The target is the phosphocarrier protein HPr from Mycoplasmatota.

Target sequence: MKDLTVTIIDPIGLHARPASFVASEASKYKSEILLTHNKIGRSGNLKSIMNILTLGIKKNDSITIKFNGEDESEALEGVKKSLIDNNIIEG

Starting nanobody, numbered sequentially along the chain: QLQLVESGGGLVQAGGSMRLSCAASGSISSVVMGWHRQAPGKQRELVAAIYGTFIEYDDSVKGRFTISRDNTKNTVYLQMNSLKVEDTAVYYCARVDFRGDEQSLYWGQGTQVTVSS

Predicted complex (target, then binder):
């Protein structure tokens, strides 16, 4: 299992448009990918745009993404790149 | 005032099909729409969602259920095929909007689906 803890820099947070790109990227991998909103302790499937949006992740929130599966390393790198490319986190 | 109205639920035999509809009082083309369900004694769980061309399904319904929409009618559908007794639940339409920096989650009142063996 691998994890990634980051802080959201997008002024609106992890909102519908960037959430759709991140969910699409996450869906490419067989690993389970769990997103946690660290402040409130709620989690959801990063492959689900509805799960992401219902977490209410905003600017300056800390999130942890956990990757578990055969392709977990590739999943982490791909999701991290998607977050950076969509200006959700700092590169 | 935003409204979501579900219809199409009822009693169906296992193996059968049913189509649920959710009519929204406003445009659905730029928001996230979805279906959730809640069985007795369980938490409300995601079934399917649609946003633009992005579509997702819960693993338990993948290959059997299809979410779709008609933007001219502001309506989202859930086509349910090969129904199983475990699909018995109240099905809720969901909508996620953004208003400035805030998102809002709206629910319909729900429609009962009962699958008999």
């Amino acid at each position: 299992m691998k994890d990634l803890t980051v802080t959201i820099i997008d002024p609106i947070g992890l909102h519908a448009r960037p959430a759709s790109f991140v969910a699409s990227e996450a869906s490419k991998y067989k690993s389970e990918i769990l997103l946690t909103h660290n402040k409130i302790g709620r989690s959801g499937n990063l492959k689900s745009i509805m799960n992401i949006l219902t977490l209410g992740i905003k600017k300056n929130d800390s999130i942890t993404i956990k990757f578990n599966g055969e392709d977990e390393s590739e999943a982490l790198e791909g999701v991290k790149k998607s977050l950076i490319d969509n200006n959700i986190i700092e590169g | 005032q935003l409204q979501l109205v579900e219809s199409g639920g009822g009693l169906v035999q296992a193996g059968g099909s049913m189509r649920l509809s959710c009519a929204a009082s406003g445009s659905i083309s730029s928001v996230v729409m979805g279906w959730h369900r809640q069985a007795p004694g369980k938490q409300r769980e995601l079934v399917a969602a649609i946003y633009g061309t992005f579509i997702e399904y819960d693993d338990s319904v993948k290959g059997r259920f299809t979410i779709s929409r008609d933007n001219t009618k502001n309506t989202v559908y859930l086509q349910m095929n090969s129904l199983k007794v475990e699909d018995t639940a109240v099905y809720y339409c969901a909508r996620v909007d953004f208003r400035g920096d805030e998102q809002s989650l709206y629910w319909g009142q729900g429609t009962q689906v009962t699958v008999s063996s």

All structures and binding outcomes described here come from prediction, and none has been measured.

The first design makes the change Y51M in CDR2, where the binder's tyrosine rests against the target's helical residues A16, R17, S20 and I49. The predicted effect is negative, and the starting sequence remains the running best. The variant cannot be placed reliably on the target, but a flexible methionine probably covers this patch less well than a broad ring.

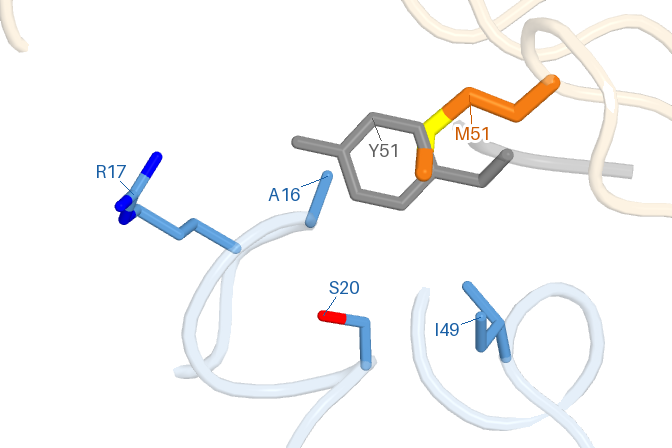
Y51M beside target A16, R17, S20 and I49, with the old side chain in gray, the new one in orange and target residues in blue. Here and below, any dashes link polar atoms that lie close in one sampled model; some don't hold up in repeat predictions, and the text doesn't count them.

A49I enlarges a CDR2 alanine that lies against target M50. This design comes out far behind in the prediction, with no dependable model of the complex. Binder V32, H36, L46 and V96 also surround M50, so a branched side chain may take up space that the methionine needs.

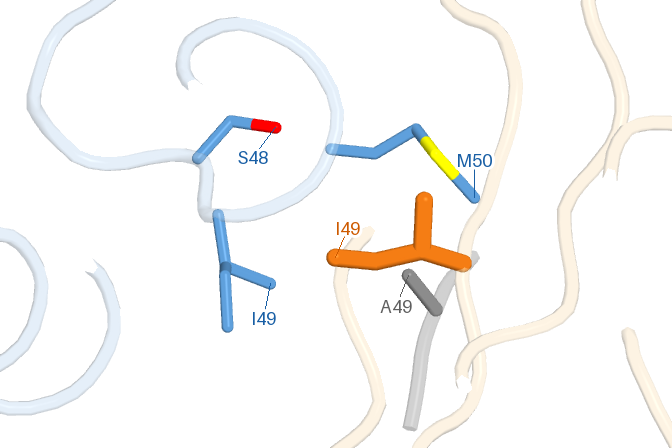
A49I, shown with target S48, I49 and M50.

F54N replaces the CDR2 phenylalanine that contacts target A23, S24 and I49. The variant is predicted to bind more weakly. Its placement is uncertain, though asparagine is plausibly too short to span the surface that the ring covers.

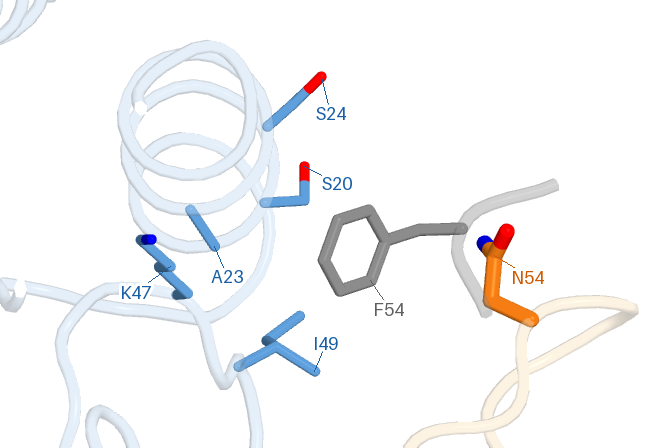
F54N near target S20, A23, S24, K47 and I49.

F98Y+D101G alters CDR3, where F98 sits against target H15 and A16, and D101 only grazes target I12 and K58. The pair is predicted to be beneficial and becomes the running best. Y98 now contacts target I12, G101 has no lasting partner, and binder E102 gains a salt bridge to target K58. The added hydroxyl or the flexibility of glycine may let the loop settle differently, but this design cannot separate their contributions.

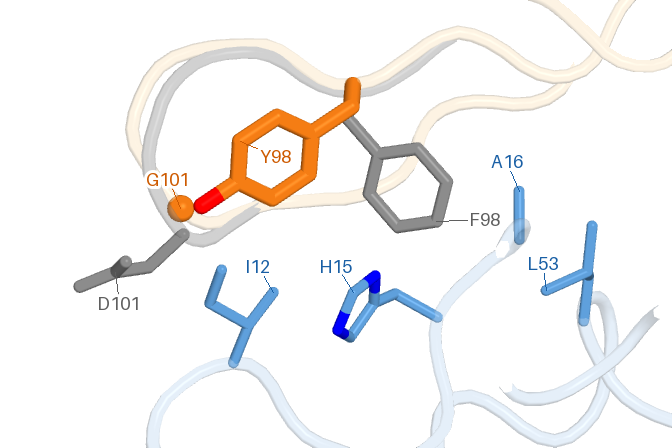
F98Y+D101G, shown with target I12, H15, A16 and L53.

Y51Q puts an amide in place of the ring that covers target A16, R17, S20 and I49. The change is predicted to be strongly deleterious, and no trustworthy binding geometry emerges. Like methionine, glutamine lacks an aromatic face, and its greater polarity may suit the alanine and isoleucine of this patch even less.

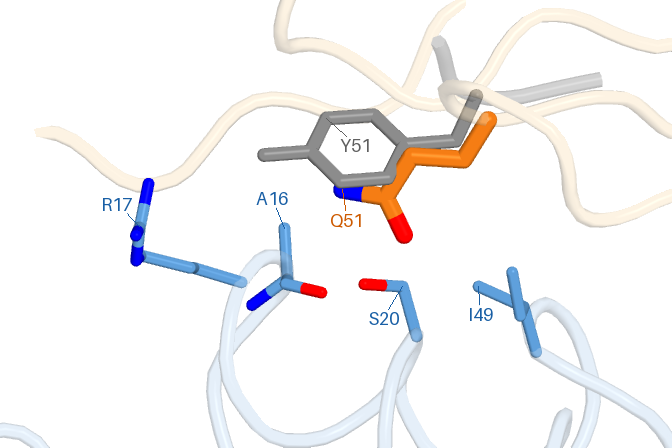
Y51Q beside target A16, R17, S20 and I49.

In CDR1, G34K adds a long, charged side chain to a glycine that only brushes target M50. The predicted effect is strongly negative. The new contacts cannot be assigned, but lysine would probably crowd the space around M50 and bring a charge into largely nonpolar surroundings.

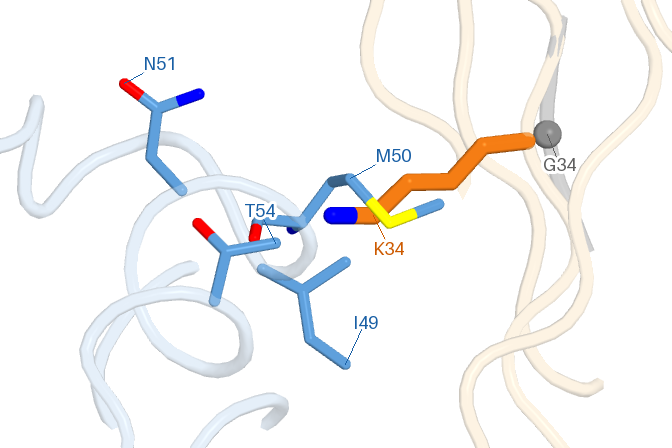
G34K overlaid on the earlier design's pose, with target I49, M50, N51 and T54.

Q103L changes a CDR3 glutamine that, in the running best, makes only marginal contact with target L53. The design comes out ahead in the prediction, and the change is carried forward with F98Y+D101G. L103 lies against target T54, while binder V32 loses its contact with target M50. Leucine likely offers the threonine's methyl group a better nonpolar partner than glutamine does.

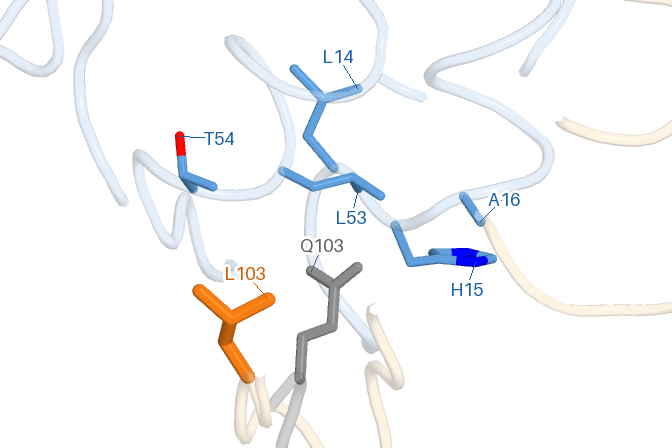
Q103L near target L14, H15, A16, L53 and T54.

E102Q removes the charge from the CDR3 glutamate that forms a salt bridge with target K58. It is predicted to be neutral and is not kept. Q102 retains only a faint contact with the lysine. The salt bridge therefore seems to add little, perhaps because water competes well for both charges.

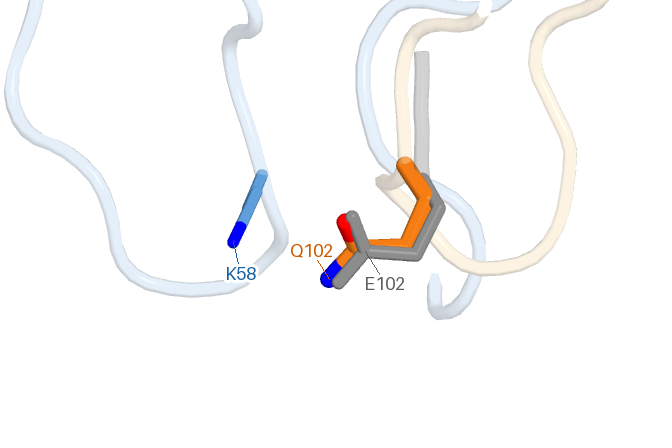
E102Q, shown with target K58.

M33I exchanges hydrophobic residues at a CDR1 position that scarcely reaches target M50. The change is predicted to be harmless, and the running best stays as it is. I33 makes no persistent target contact. Elsewhere, binder V32 regains target M50, and binder Y98 loses a hydrogen bond it had been making to the backbone of target I57. These shifts may offset each other, or each may matter little.

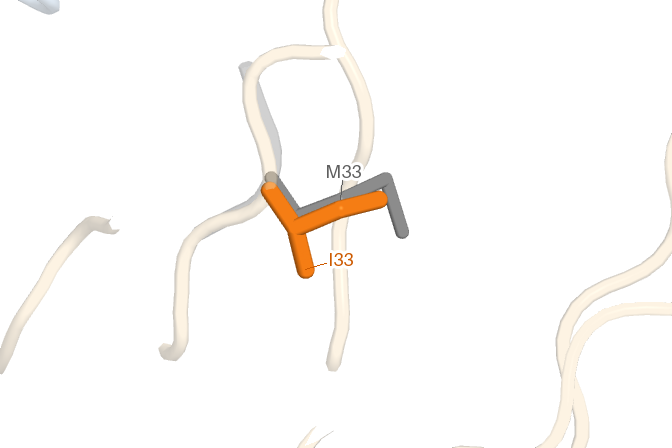
M33I, with no target residue close enough to be drawn.

Y51H offers a smaller aromatic ring to the tyrosine's partners, target A16, R17, S20 and I49. The design falls behind the running best in the prediction. H51 still contacts A16, S20 and I49 but no longer reaches R17. Together with the methionine and glutamine variants, this suggests that the size of the ring matters as well as its flatness.

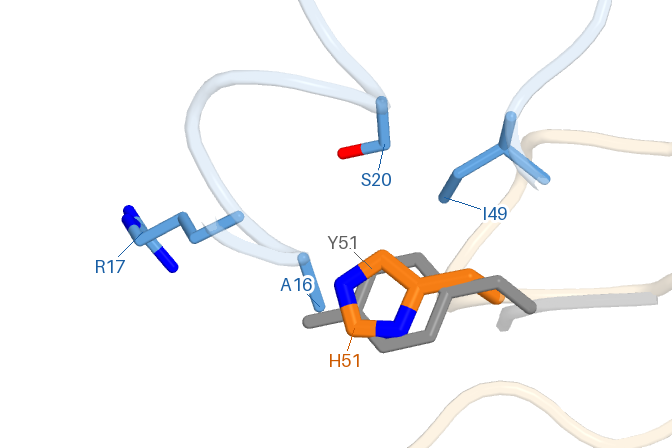
Y51H beside target A16, R17, S20 and I49.

F54D introduces a short acidic side chain where the phenylalanine meets target A23, S24 and I49. The variant is predicted to bind much more weakly and has no reliable docked structure. Aspartate shares the short reach of asparagine, and partly burying its charge beside A23 and I49 may add a further cost.

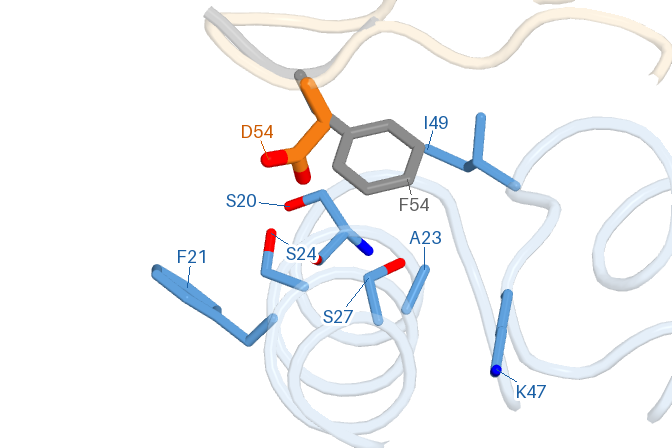
F54D overlaid on the earlier design's pose, with target S20, F21, A23, S24, S27, K47 and I49.

Y51R+Y98F changes two binder tyrosines. Y51 covers target A16, R17, S20 and I49, while Y98 contacts target I12 and H15 and hydrogen-bonds to the backbone of target I57. The combination is predicted to be very harmful. The binder shifts on the target, leaving R51 only skimming A16 and M50, and F98 against H15, A16 and L53. Binder H36 leaves target M50 to contact and hydrogen-bond with target T54, binder Q43 bonds to the backbone of target S43, and binder V32 loses target I49 and L53. Disruption of the hydrophobic center probably explains the loss, which cannot be assigned to either change alone.

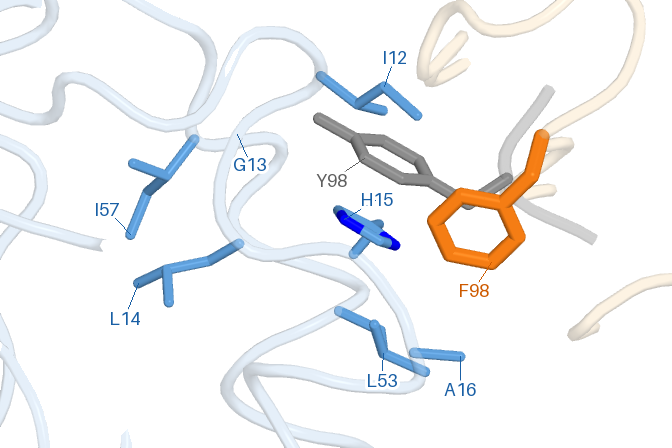
The Y98F change of Y51R+Y98F, with target I12, G13, L14, H15, A16, L53 and I57.

E56D shortens a CDR2 glutamate that lies against target S48 and hydrogen-bonds both to that serine and to the backbone of target I49. The design comes out about level in the prediction and is not adopted. D56 keeps the interactions with S48 but loses the backbone bond, which suggests that a carboxylate engaging the serine is sufficient here.

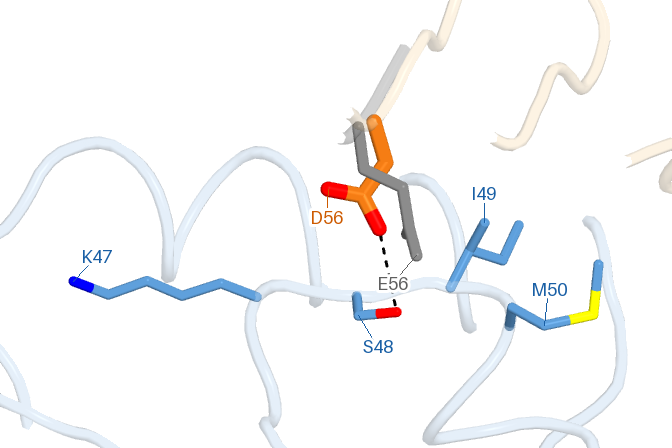
E56D near target K47, S48, I49 and M50.

E56F+E102M makes two acidic positions hydrophobic, replacing the glutamate that bonds to target S48 and the I49 backbone, and the one paired with target K58. The predicted effect is large and negative, and the binding geometry is unresolved. Since E102Q is tolerated, suspicion falls on the bulky, nonpolar F56, although neither change is tested alone.

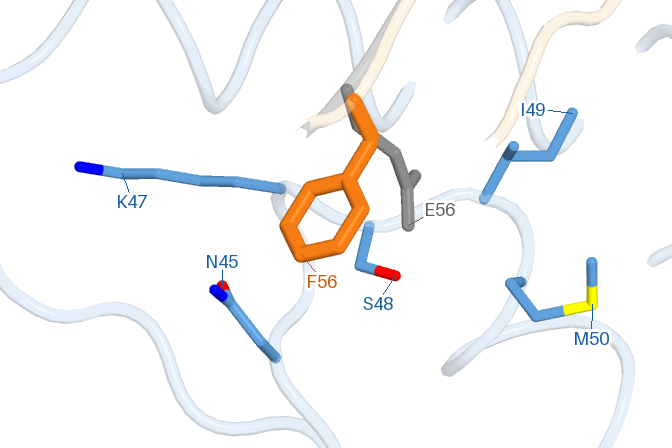
The E56F change of E56F+E102M overlaid on the earlier design's pose, with target N45, K47, S48, I49 and M50.

A49R places arginine at the small CDR2 position next to target M50. This design comes out far behind in the prediction and yields no credible complex. Both a nonpolar and a charged replacement fare badly here, so lack of room is the simplest explanation.

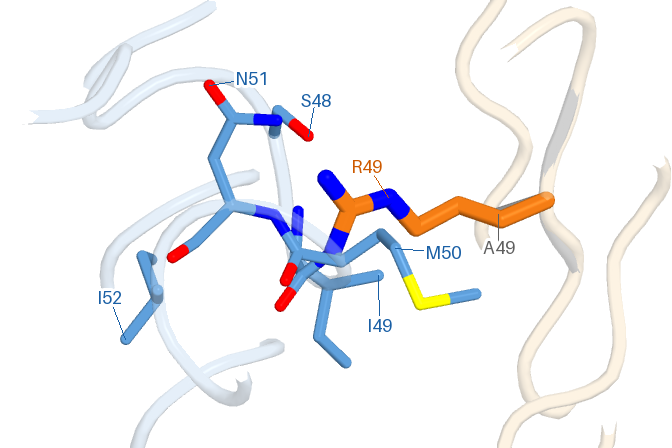
A49R overlaid on the earlier design's pose, with target S48, I49, M50, N51 and I52.

E56V substitutes a short, branched side chain for the glutamate that bonds to target S48 and the backbone of target I49. It is predicted to be highly deleterious. The contacts are uncertain, but the valine side chain cannot form hydrogen bonds. The contrast with aspartate supports the idea that this part of the target needs a polar partner.

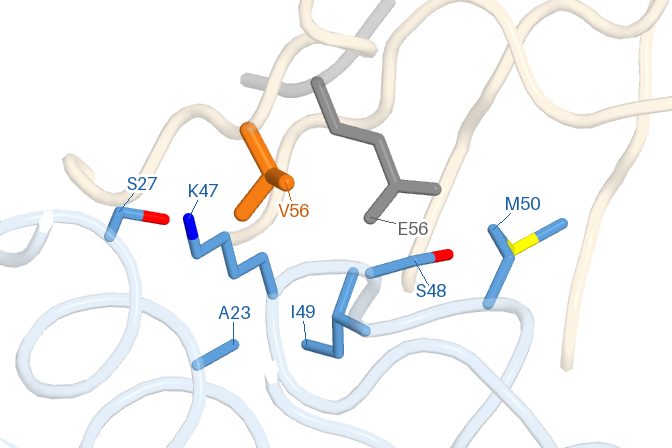
E56V, shown with target A23, S27, K47, S48, I49 and M50.

F54R puts a long, basic side chain in place of the ring that touches target A23, S24 and I49. The variant is predicted to bind much more tightly and becomes the running best. R54 keeps contact with A23 and I49 while hydrogen-bonding to target S24, S27 and the backbone of K47. In addition, binder V32 regains target M50, binder E56 settles against target I49, and binder Y98 gains a bond to the backbone of target L53. The aliphatic stem of arginine probably stands in for the ring while its tip reaches polar groups, a combination that the shorter asparagine and aspartate cannot offer.

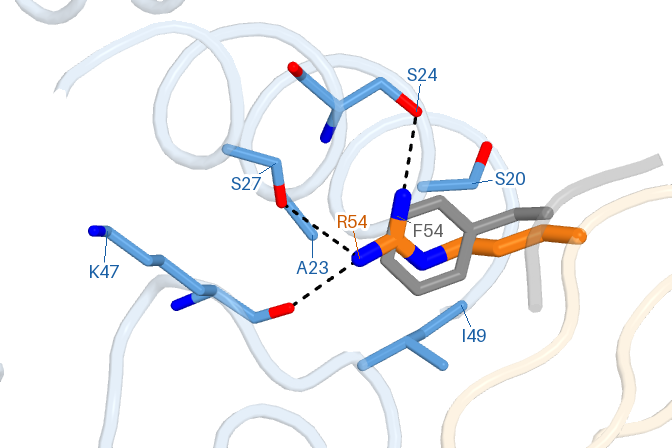
F54R beside target S20, A23, S24, S27, K47 and I49.

A94L enlarges an alanine at the base of CDR3 that makes only glancing contact with target M50. The predicted effect is strongly negative. L94 does rest against M50, but binder Y98 loses its contact with target G56 and its hydrogen bonds to the backbone of target G56 and I57. The extra bulk may displace CDR3, gaining a local contact at the expense of more valuable ones along the loop.

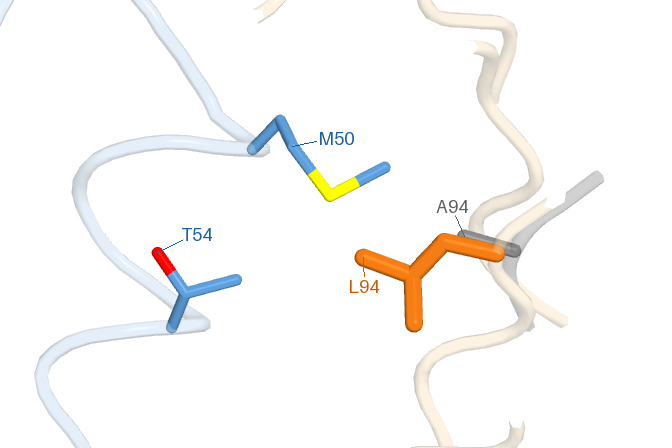
A94L near target M50 and T54.

Y98F removes the hydroxyl from a tyrosine that now contacts target I12, L14, H15, L53 and G56 and hydrogen-bonds to the target backbone at L53, G56 and I57. The design is predicted to bind far more weakly and is set aside. F98 touches only target H15 and A16, as it does in the starting design. Because nothing else is changed, the hydroxyl appears to be what anchors the ring at this site.

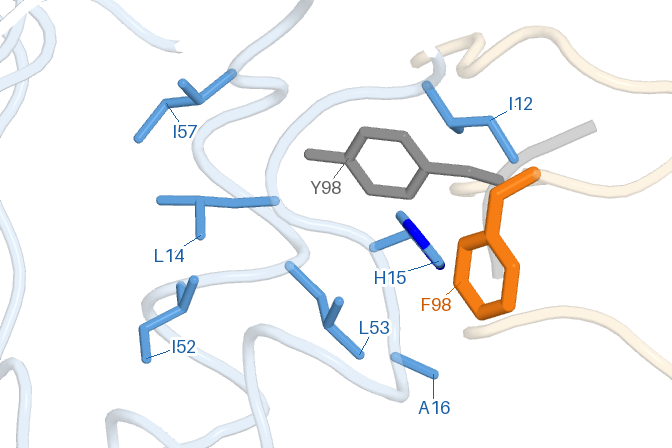
Y98F, shown with target I12, L14, H15, A16, I52, L53 and I57.

The best design overall carries F54R+F98Y+D101G+Q103L. It comes out far ahead of the start in the prediction, and its interface is modelled with confidence.

Its sequence is: QLQLVESGGGLVQAGGSMRLSCAASGSISSVVMGWHRQAPGKQRELVAAIYGTRIEYDDSVKGRFTISRDNTKNTVYLQMNSLKVEDTAVYYCARVDYRGGELSLYWGQGTQVTVSS

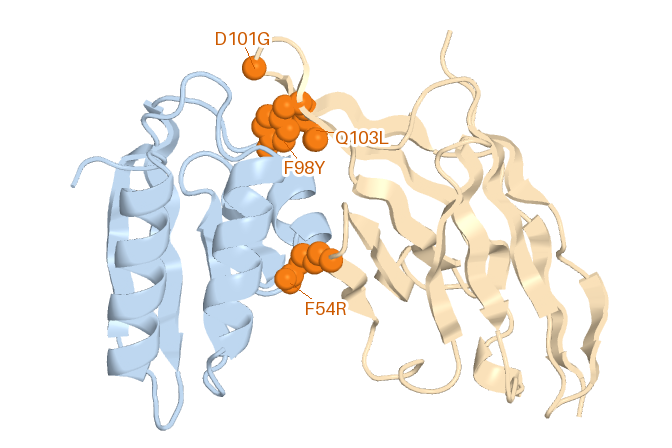
The whole final complex, with the target in pale blue, the binder in pale orange and the side chains that differ from the start as orange spheres.

Against HPr, the predictions favor a close-fitting, largely nonpolar center, with binder V32, H36, L46, A49 and V96 surrounding target M50, and the two valines also meeting target L53. Binder G34, A49 and A94 are best left small, since every enlargement tried there is predicted to be very harmful.

In CDR2, the predictions prefer tyrosine at position 51, across target A16, R17, S20 and I49, over methionine, glutamine or histidine. Position 54 does best with arginine, which combines nonpolar contact with hydrogen bonds to target S24, S27 and the K47 backbone, and short polar residues should be avoided there. Position 56 accepts either glutamate or aspartate as a partner for target S48 and fares poorly with the hydrophobic replacements tried.

In CDR3, the predictions favor tyrosine over phenylalanine at position 98, where it bonds to the target backbone, and leucine at position 103 against target T54 and G56. The charge at position 102 appears dispensable, and the separate value of G101 is unknown. The main things to avoid are crowding target M50, giving up the large ring at binder position 51, and removing the hydrogen-bonding groups at binder positions 54, 56 and 98.